Designing a minibinder against a UPAR/Ly6 domain-containing protein

The surface covered by this binder consisted mostly of beta strands, rich in valine, isoleucine, threonine and serine and bordered by loops. It belonged to a UPAR/Ly6 domain-containing protein from Hymenochirus boettgeri. All structures and binding effects described here were computed, and none was measured.

Target sequence: MSFLLGILYVLSAFAATGYSLSCTTCSSLESTACEGPSMTCLPDNVCGSTHVIATAFGVPVINQFTMSCVPRYHCNGTGSISNSVSKIKVGVSCCHTDNCTSPIPTLPEDSIELNGIVCPSCSVVGSLSCDSTDTVQCTGDENLCVSQATEVTGNTTSRTLFLGCATRSYCDIGTISTTTSNVTVDIRITCTNGTSGTY

Starting binder sequence: NALKILLKILKKNNGFTNPIVITQIFLNFYIEEGGNLEFAASQQGAAEIMRKGKDSLSREEKRKILEKRAKKYGVDIDIDEVVDEIDDV

Predicted starting complex, target first:
């Protein structure tokens, strides 16, 4: 009798520790802090902050900070992609209590040191294919060639494509699909090993 | 009309639902506009207004957001035209 009660007590404790988190959901284009409503996460998710910076033609045009539920395997991910005209940097940090504030994510440093990899270079709106033969010489830890396709599907469909250089950590994001109401958002990140002269 | 297309995308995404997707969309539009800083200011201001809820903001509040973005890039934009485009979405 007491042994079975001890087993039940331990199982109840494990069930209590597996409870889903509630996380602040918000975004900002100006700061690394924001406020918003609390949302209950899926069981695998934790609270996270995502910081995205994008630069094109030498001008920072996006600086976005987001707090949300994030999959646990996204935590502490940092990475970047670049093409001949632009760069996107991403950082994710996490925390593990209800409505916690995670640290400001770390972003990767830029490098000007060529690494010998050459990739296709393309940025296009309205298509998932590129007619250009432009290339970009990769630098630093961006030693893979990336294809990032985004597709927003609903009453109308919007498509973009980015081809360039990527860090392995960015490539590891993979495919993300999110559906809310009647809108589906797909991100497909695929990478290939690049070598000198193969493009 | 790149701004009208962008506003329709922002409306469907409730402003900002995925930071990687929205970043790629903004970046690619900016590149297609040839690095036009007036467009960059307009799209960033529009995105902020849509995120906060365009029906929750007065016209003067919308103007202040766009003025701040125009000042950031040292450009002039037709603020009333941008607000009218936002309100028509």
């Amino acid at each position: 009798m007491s042994f079975l009660l001890g087993i039940l007590y331990v199982l109840s404790a494990f069930a209590a520790t597996g409870y889903s988190l509630s996380c602040t959901t918000c975004s900002s284009l100006e700061s690394t802090a924001c406020e918003g409503p609390s949302m209950t996460c899926l069981p695998d998710n934790v609270c996270g902050s995502t910081h995205v910076i994008a630069t094109a033609f030498g001008v920072p045009v996006i600086n976005q900070f987001t707090m949300s539920c994030v999959p646990r395997y996204h935590c502490n991910g940092t990475g970047s992609i670049s093409n001949s005209v632009s760069k996107i940097k991403v950082g994710v940090s996490c925390c593990h209590t209800d409505n916690c504030t995670s640290p400001i994510p770390t972003l990767p440093e830029d490098s000007i040191e060529l690494n010998g990899i050459v990739c296709p270079s393309c940025s296009v709106v309205g298509s998932l294919s590129c007619d250009s033969t432009d290339t970009v010489q990769c630098t630093g830890d961006e030693n893979l060639c990336v294809s990032q396709a985004t597709e927003v599907t609903g009453n109308t469909t919007s498509r973009t494509l980015f081809l360039g250089c990527a860090t392995r950590s960015y490539c590891d994001i993979g495919t993300i699909s999110t559906t809310t109401s009647n809108v589906t958002v797909d991100i497909r990140i695929t990478c290939t090993n690049g070598t000198s002269g193969t493009y | 009309n790149a701004l009208k297309i962008l506003l329709k995308i922002l409306k469907k995404n409730n402003g900002f639902t995925n930071p990687i997707v929205i970043t790629q969309i903004f970046l690619n539009f900016y590149i297609e506009e040839g690095g036009n800083l007036e467009f960059a200011a307009s799209q960033q201001g529009a995105a902020e207004i849509m995120r906060k809820g365009k029906d929750s903001l007065s016209r003067e509040e919308k103007r202040k957001i766009l003025e701040k973005r125009a000042k950031k890039y040292g450009v002039d934009i037709d603020i009333d035209e941008v607000v009218d485009e936002i309100d028509d979405v």

The 89-residue binder laid its helix 2 across the strands. Helix 1 lay near target Asn155 and Ser158, while helices 3 and 4 reached target Glu30 and the stretch from Val59 to Val61. A script chose the substitutions and made each variant from the current lead, meaning the best design so far. Below, target residues are labelled as such, and all others belong to the binder.

1. Pro19Glu/Ile20Lys/Leu27Lys came out far behind the starting design in the prediction. In helix 2, Pro19 had rested on target Thr50, Val52, Gln64 and Thr66, Ile20 on target Ile187, and Leu27 on target Ala54, Ala56, Ser86 and Ile88. The variant could not be placed reliably. Burying charges on this largely nonpolar surface was probably costly, though no single substitution could be blamed.

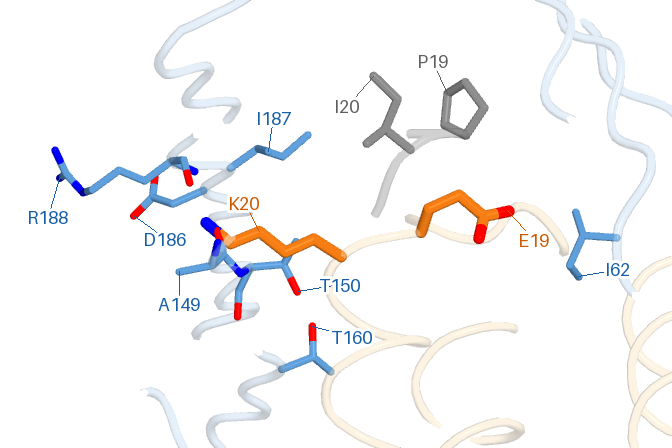
Pro19Glu and Ile20Lys, laid onto the earlier design's pose near target Ile62, Thr150 and Ile187, with old side chains gray, new ones orange and target residues blue. The close-ups each come from a single predicted structure, whose polar contacts are dashed; the text follows the consensus of the predictions, so the two can differ.

2. Tyr30Phe/Gly35Gln/Leu37Val was strongly disfavored by the calculation. Tyr30 in helix 2 had covered target Ala56, Phe57 and Val61, the loop residue Gly35 had grazed target Phe57, and Leu37 in helix 3 had met target Val59. No dependable complex emerged, and the effects of removing a hydroxyl, restricting a loop and shortening a side chain could not be separated.

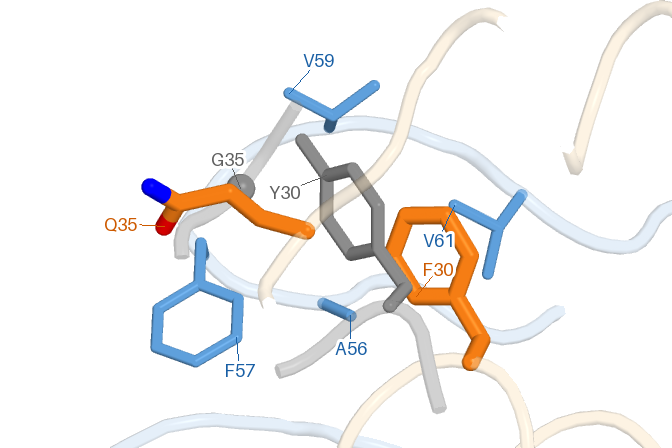
Tyr30Phe and Gly35Gln beside target Ala56, Phe57, Val59 and Val61.

3. With Thr23Leu, computed binding went down sharply. Thr23 in helix 2 had fitted against target Val52, Ile62 and Ile88, whereas the leucine variant had no convincing placement. Those nonpolar neighbors might seem to invite leucine, but the site may have needed threonine's smaller size or its hydroxyl.

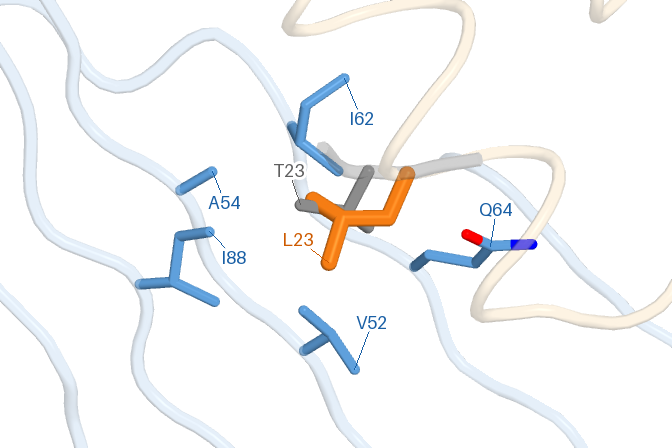
Thr23Leu among target Val52, Ile62, Gln64 and Ile88.

4. Ile20Thr/Leu27Ala/Leu37Arg underperformed badly in silico. The original side chains had supplied nonpolar contact with target Ile187, the patch around target Ile88, and target Val59, respectively. Their replacements were smaller, more polar or charged, and the binder's position became uncertain. A combined loss of hydrophobic packing was a plausible cause.

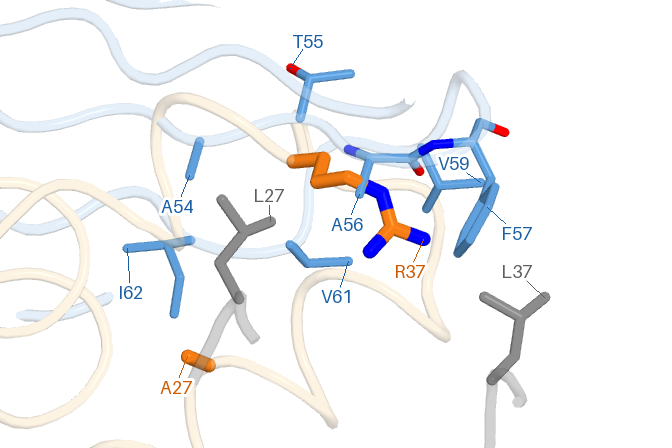
Leu27Ala and Leu37Arg, laid onto the earlier design's pose near target Ala54, Ala56, Val59 and Val61.

5. Ile9Gln/Leu27Gln/Tyr30Met was much less likely to bind, by the model. Ile9 in helix 1 had touched target Ser158, while Leu27 and Tyr30 had both leaned on target Ala56. There was no trustworthy structure to inspect. A polar amide may have suited the Leu27 site poorly, but the other substitutions could also have contributed.

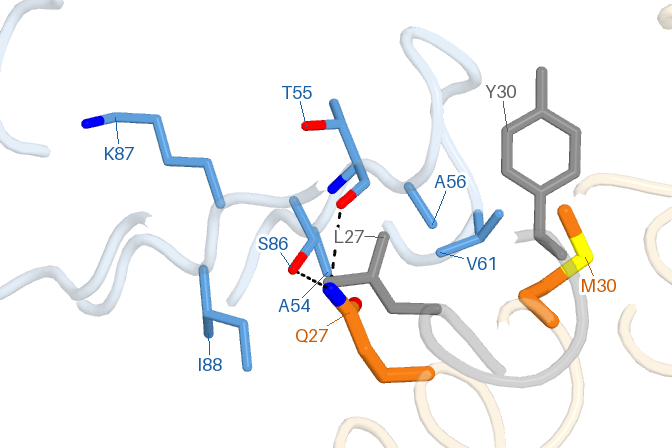
Leu27Gln and Tyr30Met near target Ala54, Ala56, Val61 and Ile88.

6. The calculation heavily disfavored Ile20Asn/Val21Gln/Asn28Trp. Ile20 and Val21 had shared target Ile187, and Asn28, further along helix 2, had hydrogen-bonded to the backbone of target Val124 and Leu161. The variant found no reliable binding arrangement. Tryptophan could hardly reproduce that small amide's bonds, and the other changes removed nonpolar surface, so either effect may have mattered. The starting design remained the current lead.

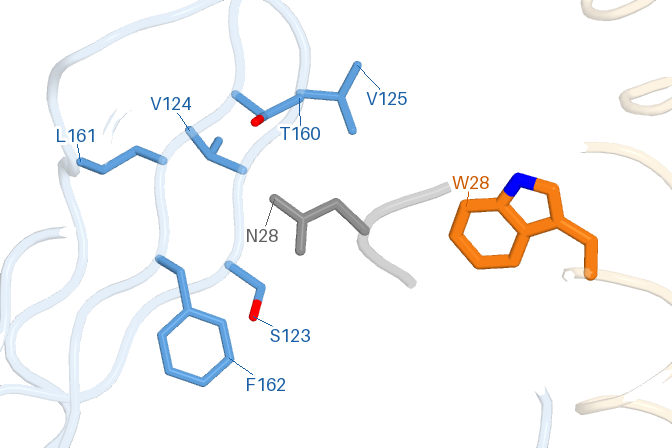
Asn28Trp, laid onto the earlier design's pose near target Ser123, Val124, Val125 and Leu161.

7. Lys12Gln came out ahead in the prediction and became the current lead. Lys12 in helix 1 had simply rested against target Asn155. Glutamine hydrogen-bonded to the backbone of target Asn155 and Thr156 and contacted target Gly154, Thr156 and Val183, while Lys8 also reached target Thr156. The neutral amide probably anchored this loop well enough to outweigh some packing lost by Pro19 and Tyr30.

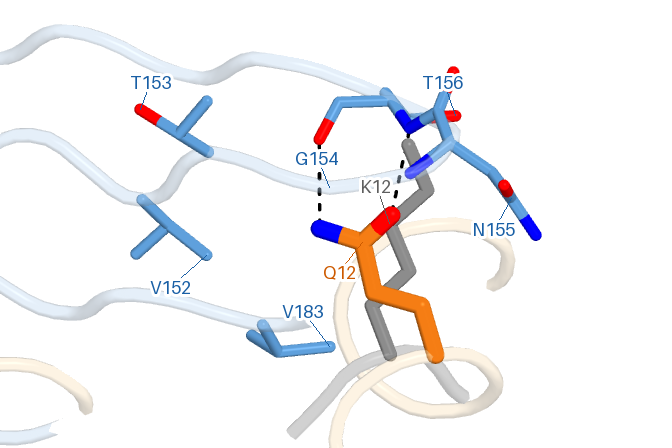
Lys12Gln beside target Gly154, Asn155, Thr156 and Val183.

8. Ile31Val left computed binding about the same and was not kept. The shorter side chain in helix 2 lost contact with target Ala56 but still met target Phe57, Val85 and Ser123. Valine apparently preserved enough of the branched, nonpolar shape.

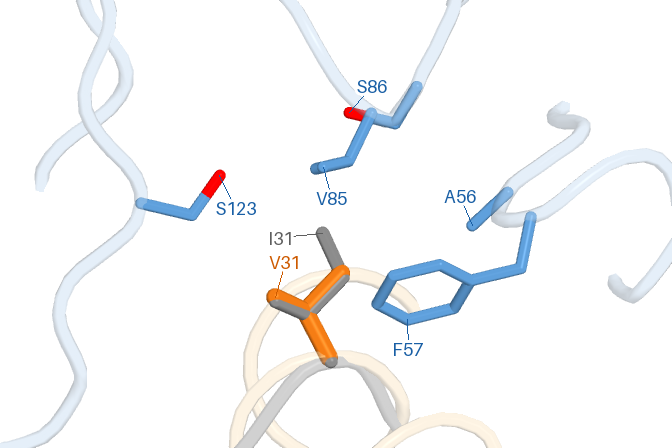
Ile31Val near target Ala56, Phe57, Val85 and Ser123.

9. Lys8Asn/Phe16Leu/Gly34Met fell far behind the current lead in the prediction. Position 8 lost its contact with target Thr156, and Gln12 lost its backbone hydrogen bonds to that loop. In the binder's own loops, Leu16 only brushed target Ser27, and Met34, like the glycine before it, scarcely reached target Phe57. Loosening of helix 1 may have contributed, but the responsible substitution was not isolated.

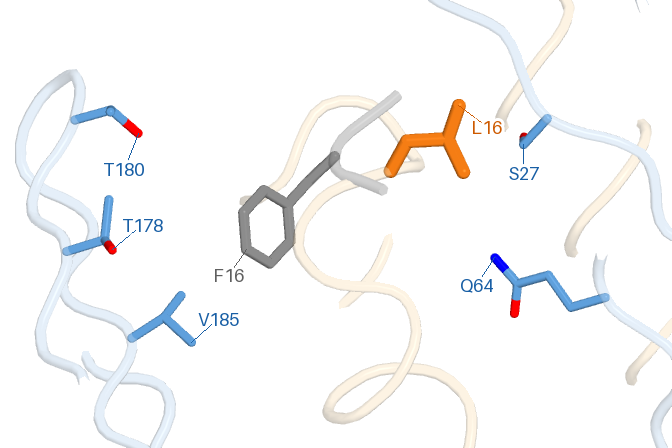
Phe16Leu near target Ser27, Gln64 and Val185.

10. Pro19His sent computed binding steeply down. Proline had sat against target Thr50, Val52 and Thr66, whereas histidine hydrogen-bonded to target Gln64 and Thr66. Meanwhile Gln12 lost its bonds to the target backbone, and Ile9 shifted from target Ser158 to Val152. The new polar contacts seemed to come at the expense of the binder's overall seating.

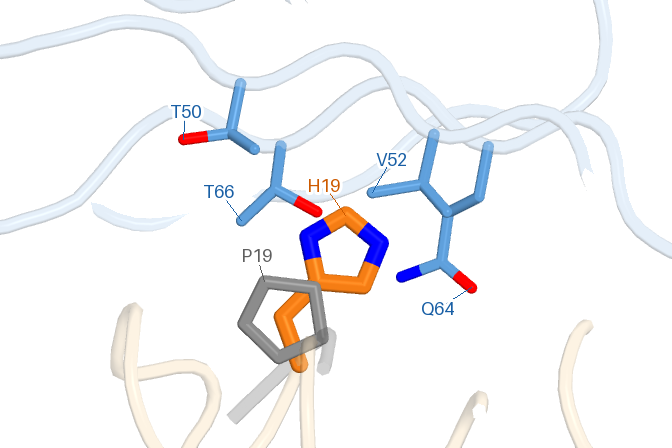
Pro19His among target Thr50, Val52, Gln64 and Thr66.

11. Val21Phe/Leu27Ala/Ala40Thr greatly underperformed the current lead in silico. Phe21 kept valine's partners and added target Val152, while Thr40 in helix 3 just reached target Val61. Ala27 gave up leucine's packing against target Ala54, Ser86 and Ile88, and helix 1 lost contacts with target Asn155 and Thr156. An underfilled site at position 27 would fit the earlier results, although that position was never changed alone.

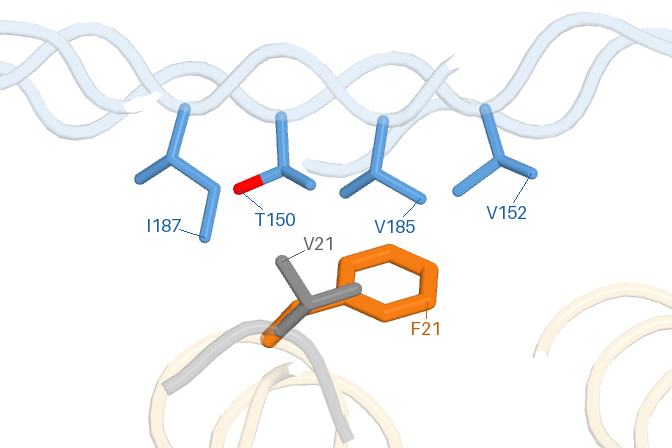
Val21Phe against target Thr150, Val152, Val185 and Ile187.

12. Ile20Leu was favored by the calculation and joined Gln12 in the current lead. Isoleucine had contacted target Ile173 and Ile187. Leucine kept both and extended to target Val52, Val90 and Tyr170, while Thr23 gained a hydrogen bond to target Gln64. Because the two side chains are isomers, the benefit probably came from shape, with a branch further from the backbone filling this hydrophobic pocket better.

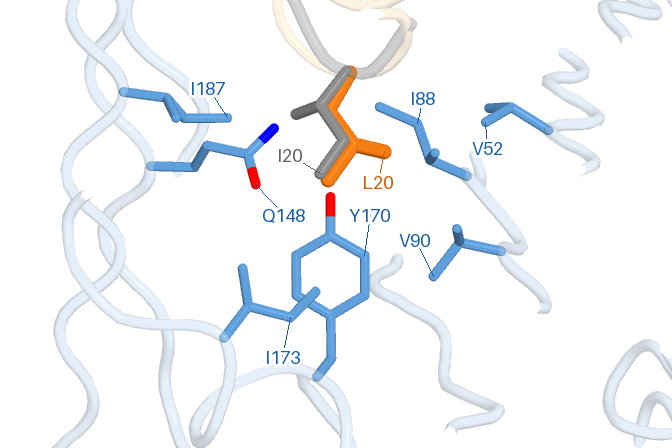
Ile20Leu among target Val52, Val90, Tyr170, Ile173 and Ile187.

13. Phe29Tyr came out roughly level in the prediction, so the current lead stood. Either ring at this helix 2 position lay against target Val125, and the added hydroxyl found no partner on the target.

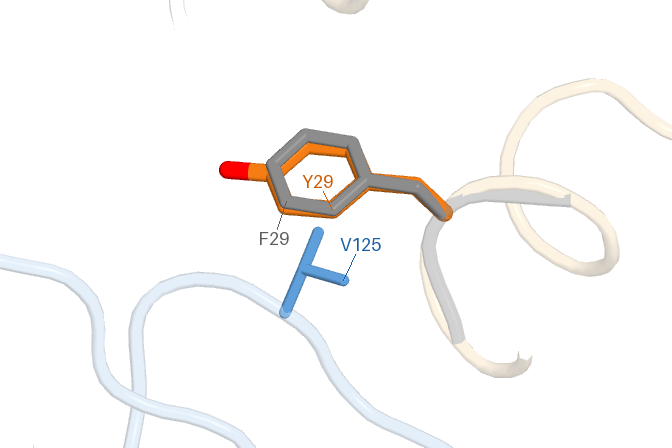
Phe29Tyr beside target Val125.

14. Asn13Thr was about as likely to bind as the current lead, by the model, and was not adopted. Both side chains, in helix 1, only skimmed target Val152, Val183 and Val185, which suggested that the position contributed little to the interface.

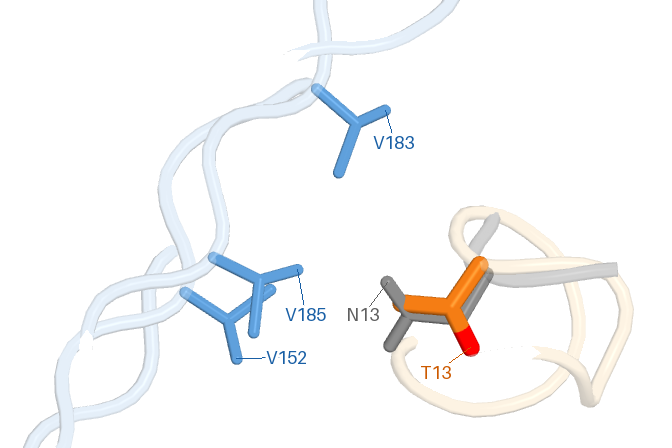
Asn13Thr near target Val152, Val183 and Val185.

15. Computed binding dropped a long way with Gly34Met. Gly34 had made only glancing contact with target Phe57, yet the variant could not be positioned with confidence, so the contacts did not explain the loss. The loop after helix 2 may have required backbone angles that glycine adopts most easily. The same substitution could therefore have harmed variant 9.

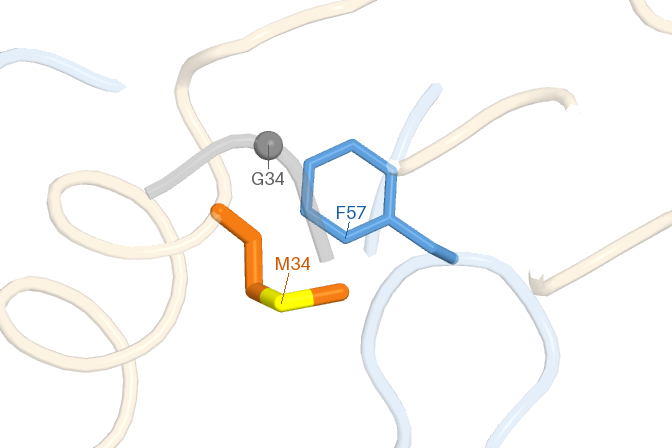
Gly34Met beside target Phe57.

16. Tyr73Phe performed much like the current lead in silico and was set aside. Tyr73 in helix 4 had touched target Val59 and hydrogen-bonded to the backbone of target Pro60. Phenylalanine met target Val61 instead, and Arg69 gained a bond to the backbone of target Leu29. The tyrosine's hydrogen bond appeared either dispensable or compensated.

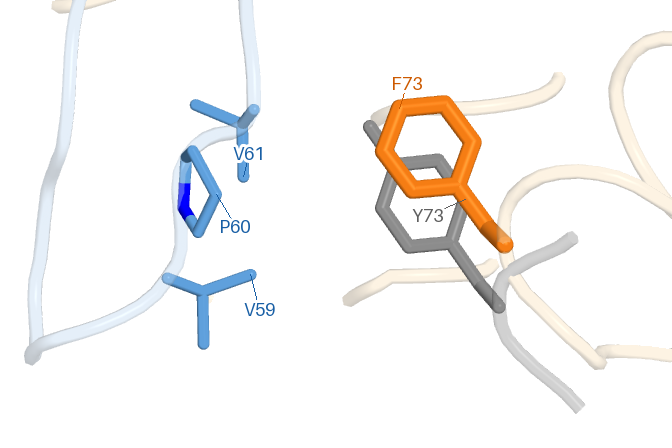
Tyr73Phe near target Val59, Pro60 and Val61.

17. Asn13Thr/Ala47Leu/Arg69Tyr outperformed the current lead in silico and replaced it. Leu47 in helix 3 settled against target Leu29, which alanine had hardly reached. Tyr69 in helix 4 gave up arginine's salt bridge to target Glu30 and made only faint contact, while Thr13 stayed peripheral. Elsewhere, the backbone of Pro19 gained a hydrogen bond to target Gln64. Asn13Thr alone had been neutral, so the gain probably involved the other two substitutions, whose effects were not separated.

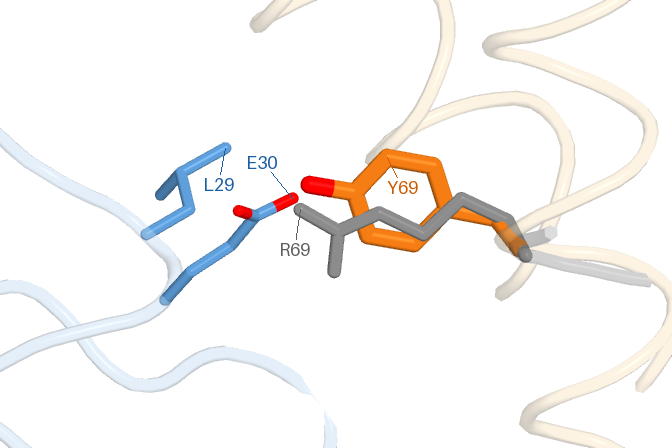
Arg69Tyr beside target Leu29 and Glu30.

18. Thr23Leu, now made in the new current lead, was strongly disfavored by the calculation. Leucine kept contact with target Val52 and Ile62 and added target Ile53 and Ala54, but lost target Ile88 and the hydrogen bond to target Gln64. Pro19 also lost its bond to that glutamine, and Leu20 parted from target Val52. Together with variant 3, this suggested that leucine was too bulky to let helix 2 sit closely.

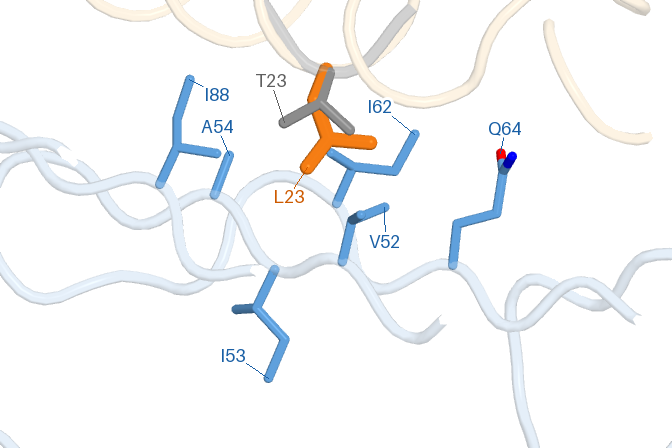
Thr23Leu among target Val52, Ile53, Ala54, Ile62, Gln64 and Ile88.

The best design overall was variant 17, which carried Lys12Gln/Asn13Thr/Ile20Leu/Ala47Leu/Arg69Tyr and came out far ahead of the starting design in the prediction.

Final binder sequence: NALKILLKILKQTNGFTNPLVITQIFLNFYIEEGGNLEFAASQQGALEIMRKGKDSLSREEKRKILEKYAKKYGVDIDIDEVVDEIDDV

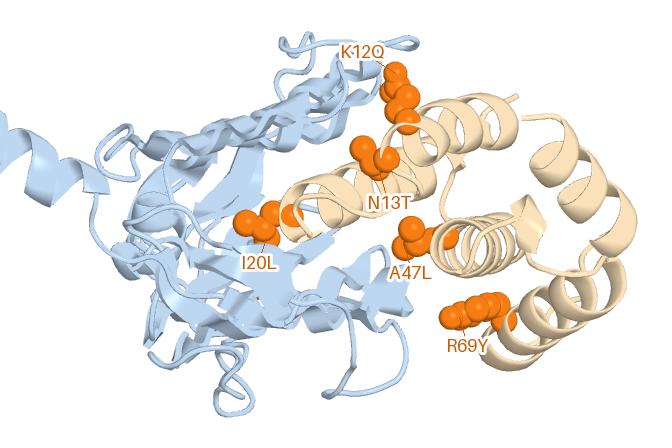
The final complex, with the target pale blue, the binder pale orange and the side chains that differ from the start as orange spheres.

Against this target, the predictions favored a closely fitted, mostly nonpolar helix 2. That meant proline at 19, leucine at 20 in the pocket by target Tyr170 and Ile187, and a compact threonine at 23. Val21, Leu27 and Tyr30 supplied further packing, and the amides of Gln24 and Asn28 bonded to the target backbone, although none of these was tested alone. Beyond that helix, the calculation preferred glutamine at 12, bonded to the backbone of target Asn155 and Thr156. It also favored leucine at 47 against target Leu29, in combination with Thr13 and Tyr69.

Conservative changes at 13, 29, 31 and 73 made little computed difference. The predictions argued against histidine at 19, leucine at 23 and methionine in place of Gly34, and against combinations that put polar or charged residues at 20, 21 or 27 or shrank Leu27. New local contacts tended to be favored only when the binder also kept its hold on the rest of the surface.